This site asks a binder to satisfy two kinds of chemistry at once. Its helices expose leucine, isoleucine and aromatic side chains, which favor shelter from water, beside polar and charged groups, which need partners if they are covered. The target is glucosamine-6-phosphate deaminase from Vibrionales, possibly just one domain of it, and the binder is a 69-residue miniprotein.

Target sequence: MTPLIDNTPHLNDELLPLLGATLISIQEVEYHLYKAIQNLCKDAHSNNIQTIKAMTSDQFLKGTTVEVKPTLLLLQNEFSDKLPISVDDISNFIYHRNLVTHSFWHAINPDVRESEKLADPLLFLQKLYAQCEEWISLIKR

Starting binder: SRFFYIYAAFYGLRYLVRKRGGSLSLKIKEIDDSDFEYELNVSISGEEYEKVKRKIELFHDLVEDLRNQ

Predicted starting complex, target first:
Amino acid sequence: MTPLIDNTPHLNDELLPLLGATLISIQEVEYHLYKAIQNLCKDAHSNNIQTIKAMTSDQFLKGTTVEVKPTLLLLQNEFSDKLPISVDDISNFIYHRNLVTHSFWHAINPDVRESEKLADPLLFLQKLYAQCEEWISLIKR
Amino acid sequence: SRFFYIYAAFYGLRYLVRKRGGSLSLKIKEIDDSDFEYELNVSISGEEYEKVKRKIELFHDLVEDLRNQ
Repeated sequence: MTPLIDNTPHLNDELLPLLGATLISIQEVEYHLYKAIQNLCKDAHSNNIQTIKAMTSDQFLKGTTVEVKPTLLLLQNEFSDKLPISVDDISNFIYHRNLVTHSFWHAINPDVRESEKLADPLLFLQKLYAQCEEWISLIKR
Repeated sequence: SRFFYIYAAFYGLRYLVRKRGGSLSLKIKEIDDSDFEYELNVSISGEEYEKVKRKIELFHDLVEDLRNQ
């Protein structure tokens, strides 16, 4: 345990480990999704998917759901039900990934107004972790 | 703190490793304001290691991503 979190024992006991496990599982979804989509692109002949074929793992599906929408539409149009999970699932994943990585600390900060807090941060993370592990299983099948 | 997400990931990984009968420890050594070293020590059976190997690899990737921010 480090000095930074010695004065917040509830974060060490439940919330912090769950956040950490969730962050790692989010990265694992990204890893498997990128590999699965690149495999689909490997045999594709269309010029329409060349942008996706050229993406590195660090470029793939980065940004807000609005910013990635053109890529999701291209994936749906090119692959449809061959996708390992639906584009709606991918959009849901991106939304929750961004919530955790950009907004989560504001939503659980004791100094913010009660109206701005997550009502149940542990339940939110538990559900997201379970969903990510389910997506990983679906993508790897 | 610049190490907060590293410690969060470590505690998450430790939880996952402990569920499988293993142990995990982390040491961070600050070099200066912009650099650090770390050591992750894993003790787990070979069979159980195969079940968490990807997550251990992704922990290292996460640390490197945060280093480059």

Every structure and outcome here comes from computation, so all statements about binding are predictions rather than measurements. Each round mutates the template, the best binder so far.

## Round 1

What does p.Leu16Val/p.Ile31Val do? The modelled interface deteriorates. Binder position 16, in the first helix, only grazes target Ala21 and Tyr129 either way, while strand position 31 makes no lasting contact. Binder Leu62 loses target Gln27, but the contacts offer no clear cause.

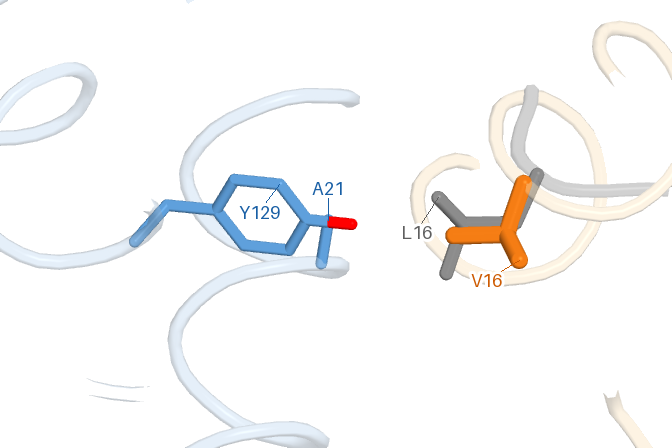
Binder p.Leu16Val near target Ala21 and Tyr129, with the old side chain gray, the new one orange and target residues blue. Here and below, any dashes link polar atoms that lie close in one sampled model; the text goes by what most predictions agree on, which may be fewer bonds.

## Round 2

How does p.Tyr5Gln/p.Lys55Leu/p.Leu62Pro fare? The modelled interface deteriorates sharply, leaving no reliable placement. In the template, Tyr5 packs against target Leu23 and Trp105, while second-helix Lys55 forms salt bridges with target Glu28 and Glu133. Losing a ring, losing a charge and putting proline in a helix could each contribute.

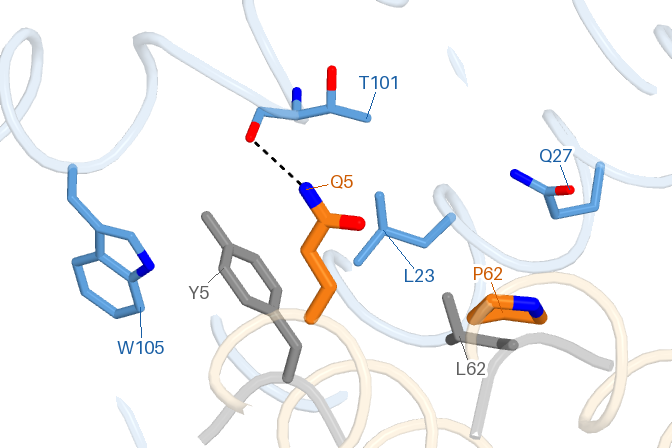
Binder p.Tyr5Gln/p.Leu62Pro with target Leu23, Gln27, Thr101 and Trp105.

## Round 3

What follows from p.Phe4Ile/p.Leu16Val? The modelled interface deteriorates badly. Binder Phe4, in the first helix, rests against target Ile5, Leu16 and Trp105, whereas isoleucine holds no steady contact. Binder Val16 also appeared in the milder loss of round 1, so suspicion falls on the shorter reach at position 4.

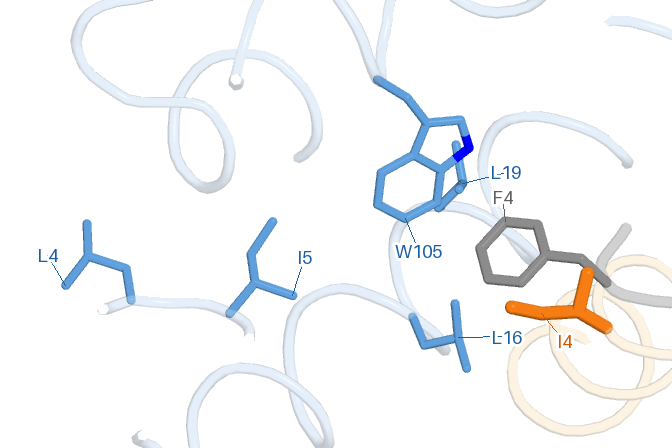
Binder p.Phe4Ile among target Leu4, Ile5, Leu16, Leu19 and Trp105.

## Round 4

And p.Tyr11Phe/p.Leu16Met? The modelled interface deteriorates. In the binder's first helix, Phe11 keeps the tyrosine's packing on target Leu16 and Pro17, and Met16 now settles against target Ala21 and Ile24. The added contact leaves the decline unexplained.

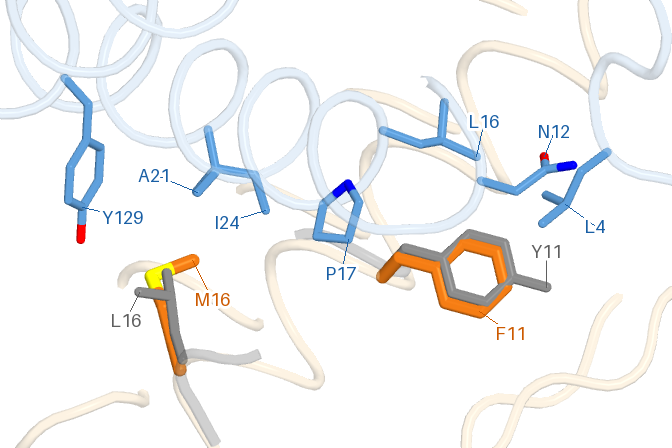
Binder p.Tyr11Phe/p.Leu16Met near target Leu16, Pro17, Ala21 and Ile24.

## Round 5

What comes of p.Phe4Tyr/p.Leu62Phe? The modelled interface deteriorates. Binder Tyr4 retains target Trp105 but loses Ile5 and Leu16, perhaps because its hydroxyl suits those nonpolar neighbors poorly. Binder Phe62 meets target Gln27 as leucine did, while binder Tyr5 loses target Leu23.

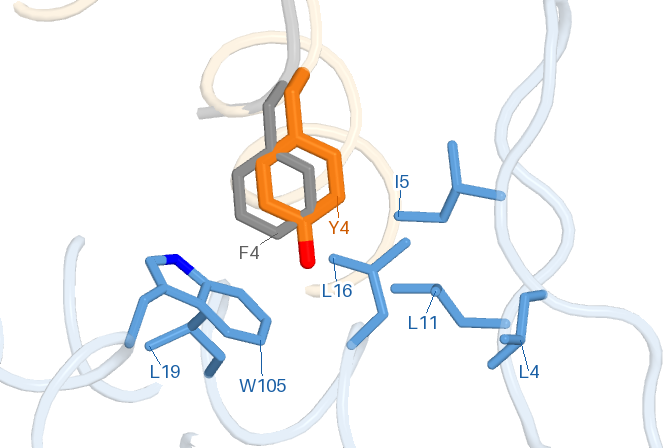
Binder p.Phe4Tyr with target Ile5, Leu16 and Trp105.

## Round 6

Where does p.Arg54Phe/p.Lys55His/p.Asp65Asn lead? To a steep deterioration of the modelled interface. On the binder's second helix, Phe54 still packs against target Glu28 and Tyr31 but cannot make arginine's hydrogen bond to Tyr31. His55 loses both salt bridges, and Asn65 remains marginal. Removing two positive charges beside target glutamates may be costly, though the first helix's contacts also rearrange.

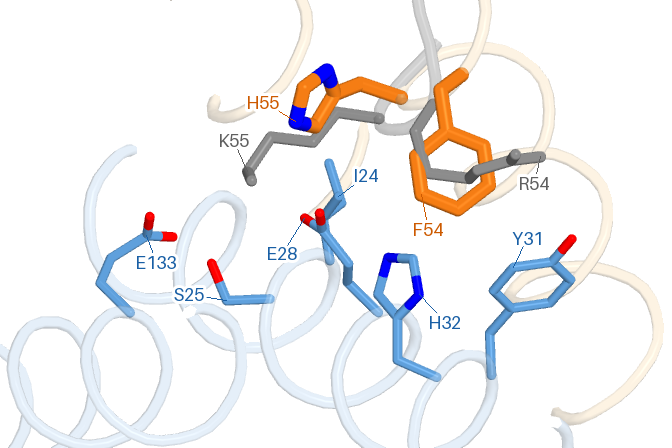
Binder p.Arg54Phe/p.Lys55His with target Glu28, Tyr31 and Glu133.

## Round 7

What happens with p.Ser1Met/p.Leu13Tyr/p.Leu58Asn? The modelled interface deteriorates severely, and the binder's position becomes uncertain. Template Ser1 and Leu13 make little or no contact, but Leu58 lies against target Gln27 and Glu28. Polar asparagine may cover their carbon stems poorly, although its effect is not isolated.

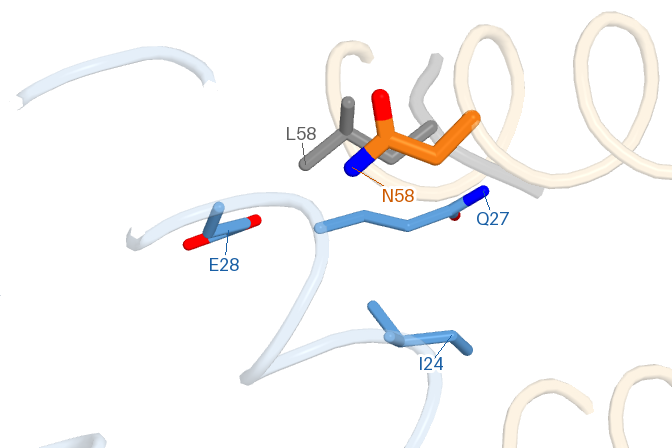
Binder p.Leu58Asn near target Ile24, Gln27 and Glu28.

## Round 8

How does the model respond to p.Ala8Phe/p.Leu13Gly? Its interface deteriorates greatly, with no dependable arrangement. Template Ala8 sits against target Leu16, where a ring may not fit. Binder Leu13 only brushes target Ile24, but glycine there could loosen the first helix.

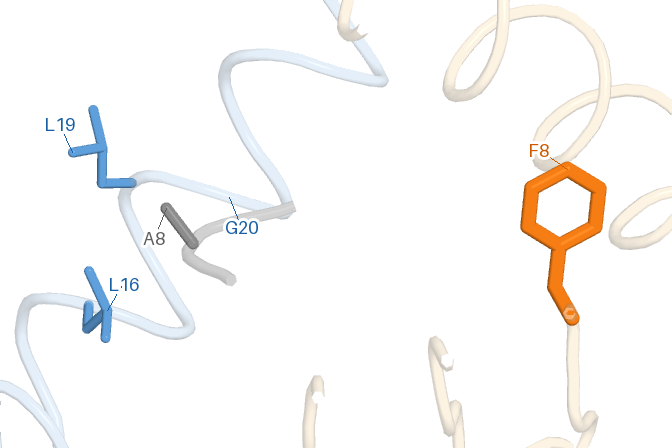
Binder p.Ala8Phe, laid onto the earlier design's pose, near target Leu16, Leu19 and Gly20.

## Round 9

What about p.Phe4Arg/p.Lys55His? The modelled interface deteriorates drastically, and no convincing complex emerges. The pair replaces the binder's ring beside target Ile5, Leu16 and Trp105 with a charge, and removes the charge facing target Glu28 and Glu133. Disturbing both helices may exceed what this template tolerates.

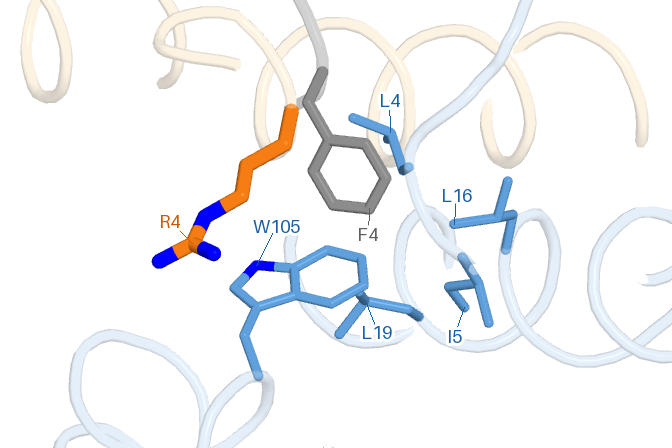
Binder p.Phe4Arg with target Ile5, Leu16 and Trp105.

## Round 10

What is the effect of p.Arg54Tyr/p.Leu62His? A large deterioration of the modelled interface, without a trustworthy placement. Binder position 54 gives up its charge beside target Glu28 and Tyr31, while position 62 turns more polar against target Gln27. Either could be responsible.

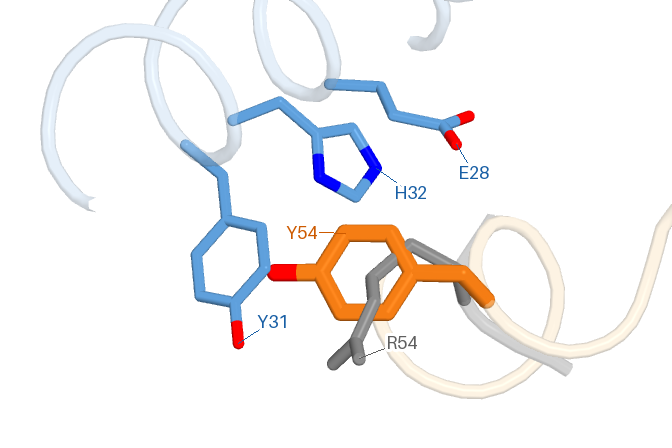
Binder p.Arg54Tyr near target Glu28, Tyr31 and His32.

## Round 11

What does p.Tyr15Ser/p.Asp61Arg/p.Asn68Arg do? The modelled interface improves, and this variant becomes the template. None of the replaced residues held a steady contact, nor does Ser15. On the binder's second helix, however, Arg61 hydrogen-bonds to target Ser57 and Arg68 forms a salt bridge with target Asp58, so length and positive charge plausibly help. Binder Tyr5 also trades target Trp105 for Leu19, Thr101 and the Val100 backbone.

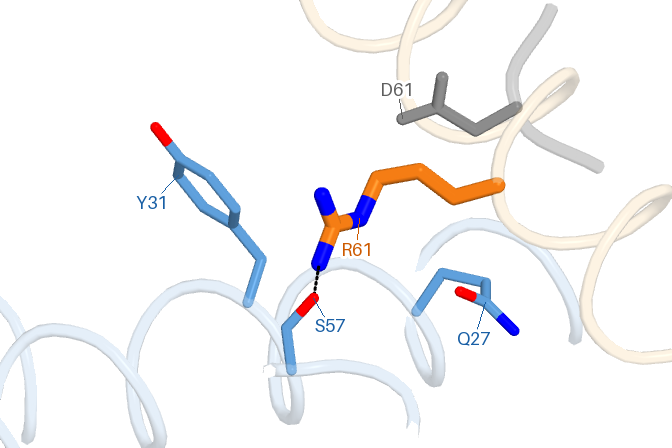
Binder p.Asp61Arg with target Gln27, Tyr31 and Ser57.

## Round 12

How does p.Lys55His/p.Leu58Trp fare? The modelled interface holds about level, so the template stays. Binder His55 hydrogen-bonds to target Glu28 in place of a salt bridge. Binder Trp58 keeps target Ile24 and Gln27, gains Leu23, and loses Glu28 and Tyr31. These exchanges may balance, and His55 is evidently tolerable in this setting.

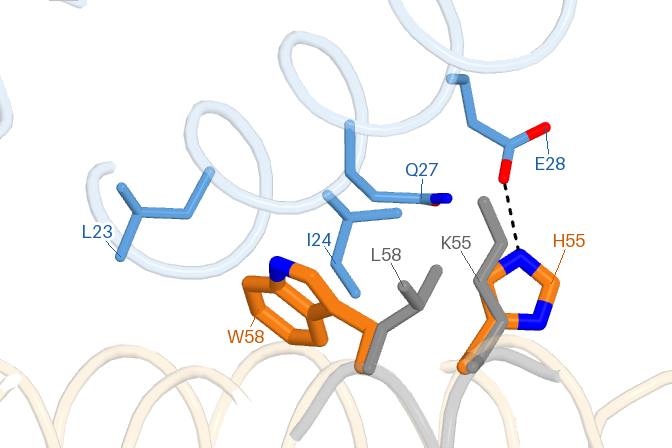
Binder p.Lys55His/p.Leu58Trp with target Leu23, Ile24, Gln27 and Glu28, the old binder laid onto the new pose.

## Round 13

What follows from p.Ala9Met/p.Gly12Ser/p.Arg68Asn? The modelled interface deteriorates heavily, and the docking becomes unreliable. Template Ala9 and Gly12 skim the target helix around Gly20, where methionine might crowd or serine's hydroxyl lack a partner. Binder Asn68 also cannot form the salt bridge to target Asp58.

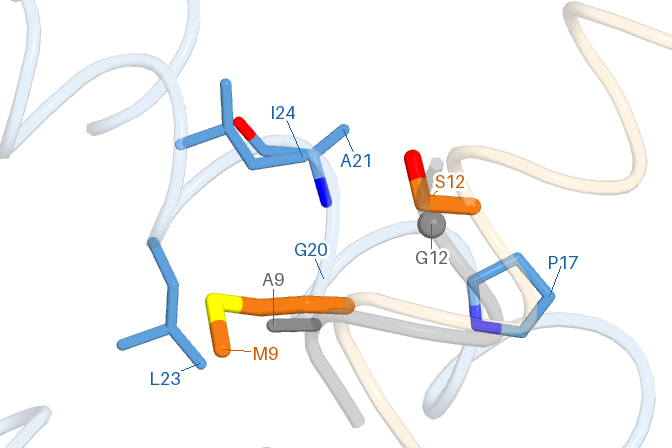
Binder p.Ala9Met/p.Gly12Ser near target Pro17, Gly20, Ala21, Leu23 and Ile24.

## Round 14

And p.Phe10Tyr/p.Gly12Tyr? The modelled interface improves, and both mutations enter the template. Binder position 10 stays out of steady contact, but Tyr12 covers target Gly20, Ala21 and Ile24, a stretch glycine hardly reached. The small target residues probably leave room for a ring, making Tyr12 the likelier contributor. Binder Arg61 also gains a salt bridge with target Glu30.

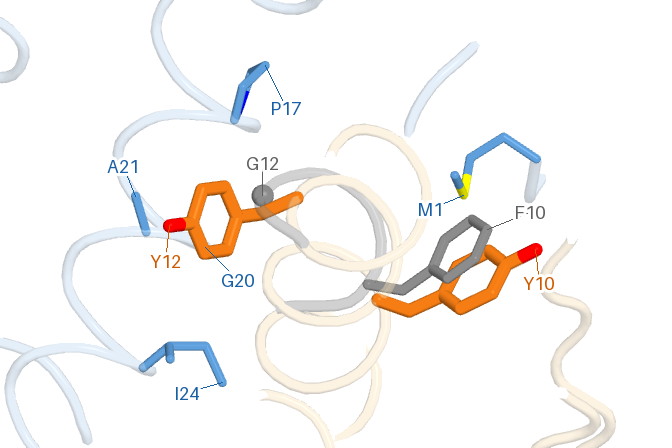
Binder p.Phe10Tyr/p.Gly12Tyr with target Pro17, Gly20, Ala21 and Ile24.

## Round 15

What comes of p.Phe4Arg/p.Arg61Ala? The modelled interface is essentially unchanged, and the template is kept. Binder Arg4 retains target Trp105 but loses Leu4, Leu16 and Leu19. Binder Ala61 gives up bonds to target Glu30 and Ser57, while easing a like-charge approach to target Lys62. That relief, or the contacts added since round 9, may cushion the losses.

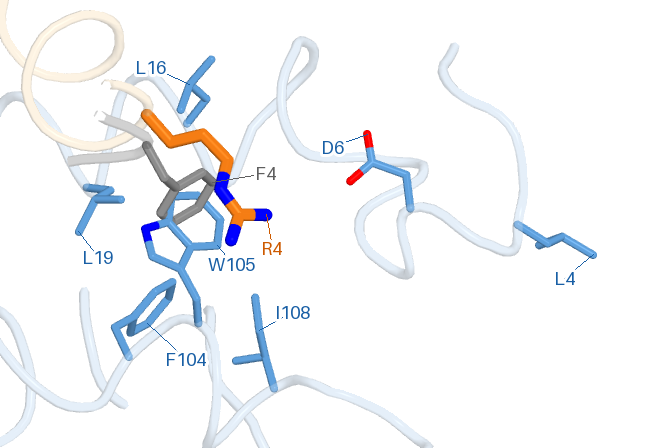
Binder p.Phe4Arg among target Leu4, Leu16, Leu19 and Trp105.

## Round 16

Where does p.Leu58Phe/p.Gln69Leu lead? To a comparable modelled interface, so neither mutation is adopted. Binder Phe58 adds target Tyr31 to leucine's contacts. At the binder's tail, Leu69 still touches target His102 but loses the hydrogen bond, and Arg61 loses its bridge to target Glu30. Extra packing may offset the missing polar links.

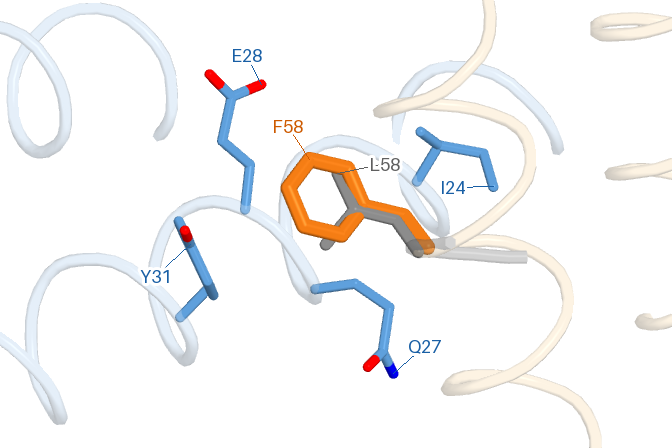
Binder p.Leu58Phe with target Ile24, Gln27, Glu28 and Tyr31.

## Round 17

What happens with p.Arg54Leu/p.Leu58Glu? The modelled interface deteriorates. Binder Leu54 keeps target Tyr31 but loses arginine's hydrogen bond to His32. Binder Glu58 loses target Ile24 and brings a negative charge against Glu28. Both shifts probably suit this acidic stretch poorly.

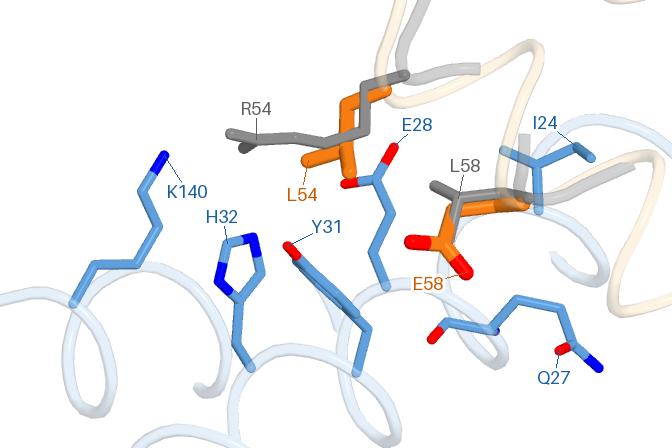
Binder p.Arg54Leu/p.Leu58Glu with target Ile24, Glu28, Tyr31 and His32.

## Round 18

What about p.Asp32Ser/p.Glu47Lys/p.Glu50Lys? The modelled interface barely changes, and the template stands. These binder positions, one in a strand and two in the second helix, make no lasting target contact before or after, which may explain why so large a charge shift matters so little.

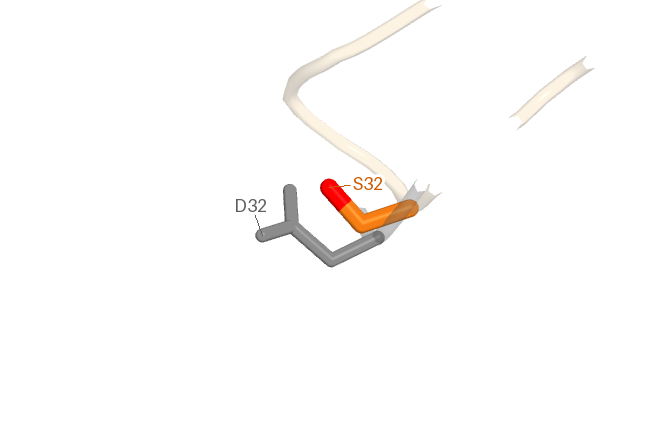
Binder p.Asp32Ser, with no target residue close enough to draw.

## Round 19

What does p.Ala9Gly/p.Tyr11Gln do? The modelled interface stays much the same, and the template is retained. Binder Gly9 loses target Ile24, while Gln11 touches target Leu16 instead of Pro17. New contacts from binder Tyr7 to target Leu16 and binder Phe59 to target Ile24 may compensate.

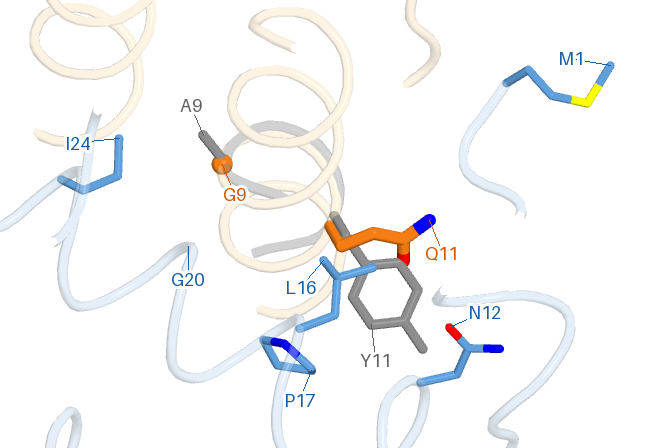
Binder p.Ala9Gly/p.Tyr11Gln near target Leu16, Pro17, Gly20 and Ile24.

## What does this target want from a binder?

The best design comes from round 14 and carries p.Phe10Tyr/p.Gly12Tyr/p.Tyr15Ser/p.Asp61Arg/p.Asn68Arg. Its modelled interface is greatly improved over the start and is predicted with confidence.

Final binder: SRFFYIYAAYYYLRSLVRKRGGSLSLKIKEIDDSDFEYELNVSISGEEYEKVKRKIELFHRLVEDLRRQ

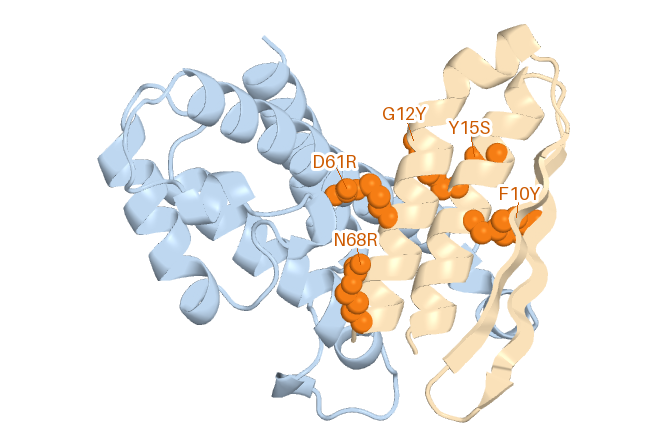
The final complex, with the target pale blue, the binder pale orange and side chains that differ from the start as orange spheres.

On the binder's first helix, the predictions favor rings separated by small residues. Phe4 meets the target's leucines and Trp105, Tyr5 packs against target Leu19 and Leu23 while hydrogen-bonding to nearby backbone, and Tyr12 covers target Gly20, Ala21 and Ile24. Alanine suits binder positions 8 and 9.

On the second helix, they favor a nonpolar center with polar and charged flanks. Binder position 58 accepts leucine or an aromatic ring, and Leu62 lies against target Leu23 and Gln27. Binder Arg54 reaches target Tyr31 and His32, while binder Lys55, Arg61 and Arg68 pair with target Glu28, Glu30 and Asp58, respectively. Binder Asp65 pairs with target Lys62, and binder Gln69 hydrogen-bonds to target His102.

The predictions argue against bulk at binder positions 8 and 9, asparagine or glutamate at 58, replacing Arg54, and helix-breaking proline at 62. These cautions come from combined mutations, and context matters: Arg4 and His55 fare badly together in the starting design, yet each is tolerated in a template with a broader interface.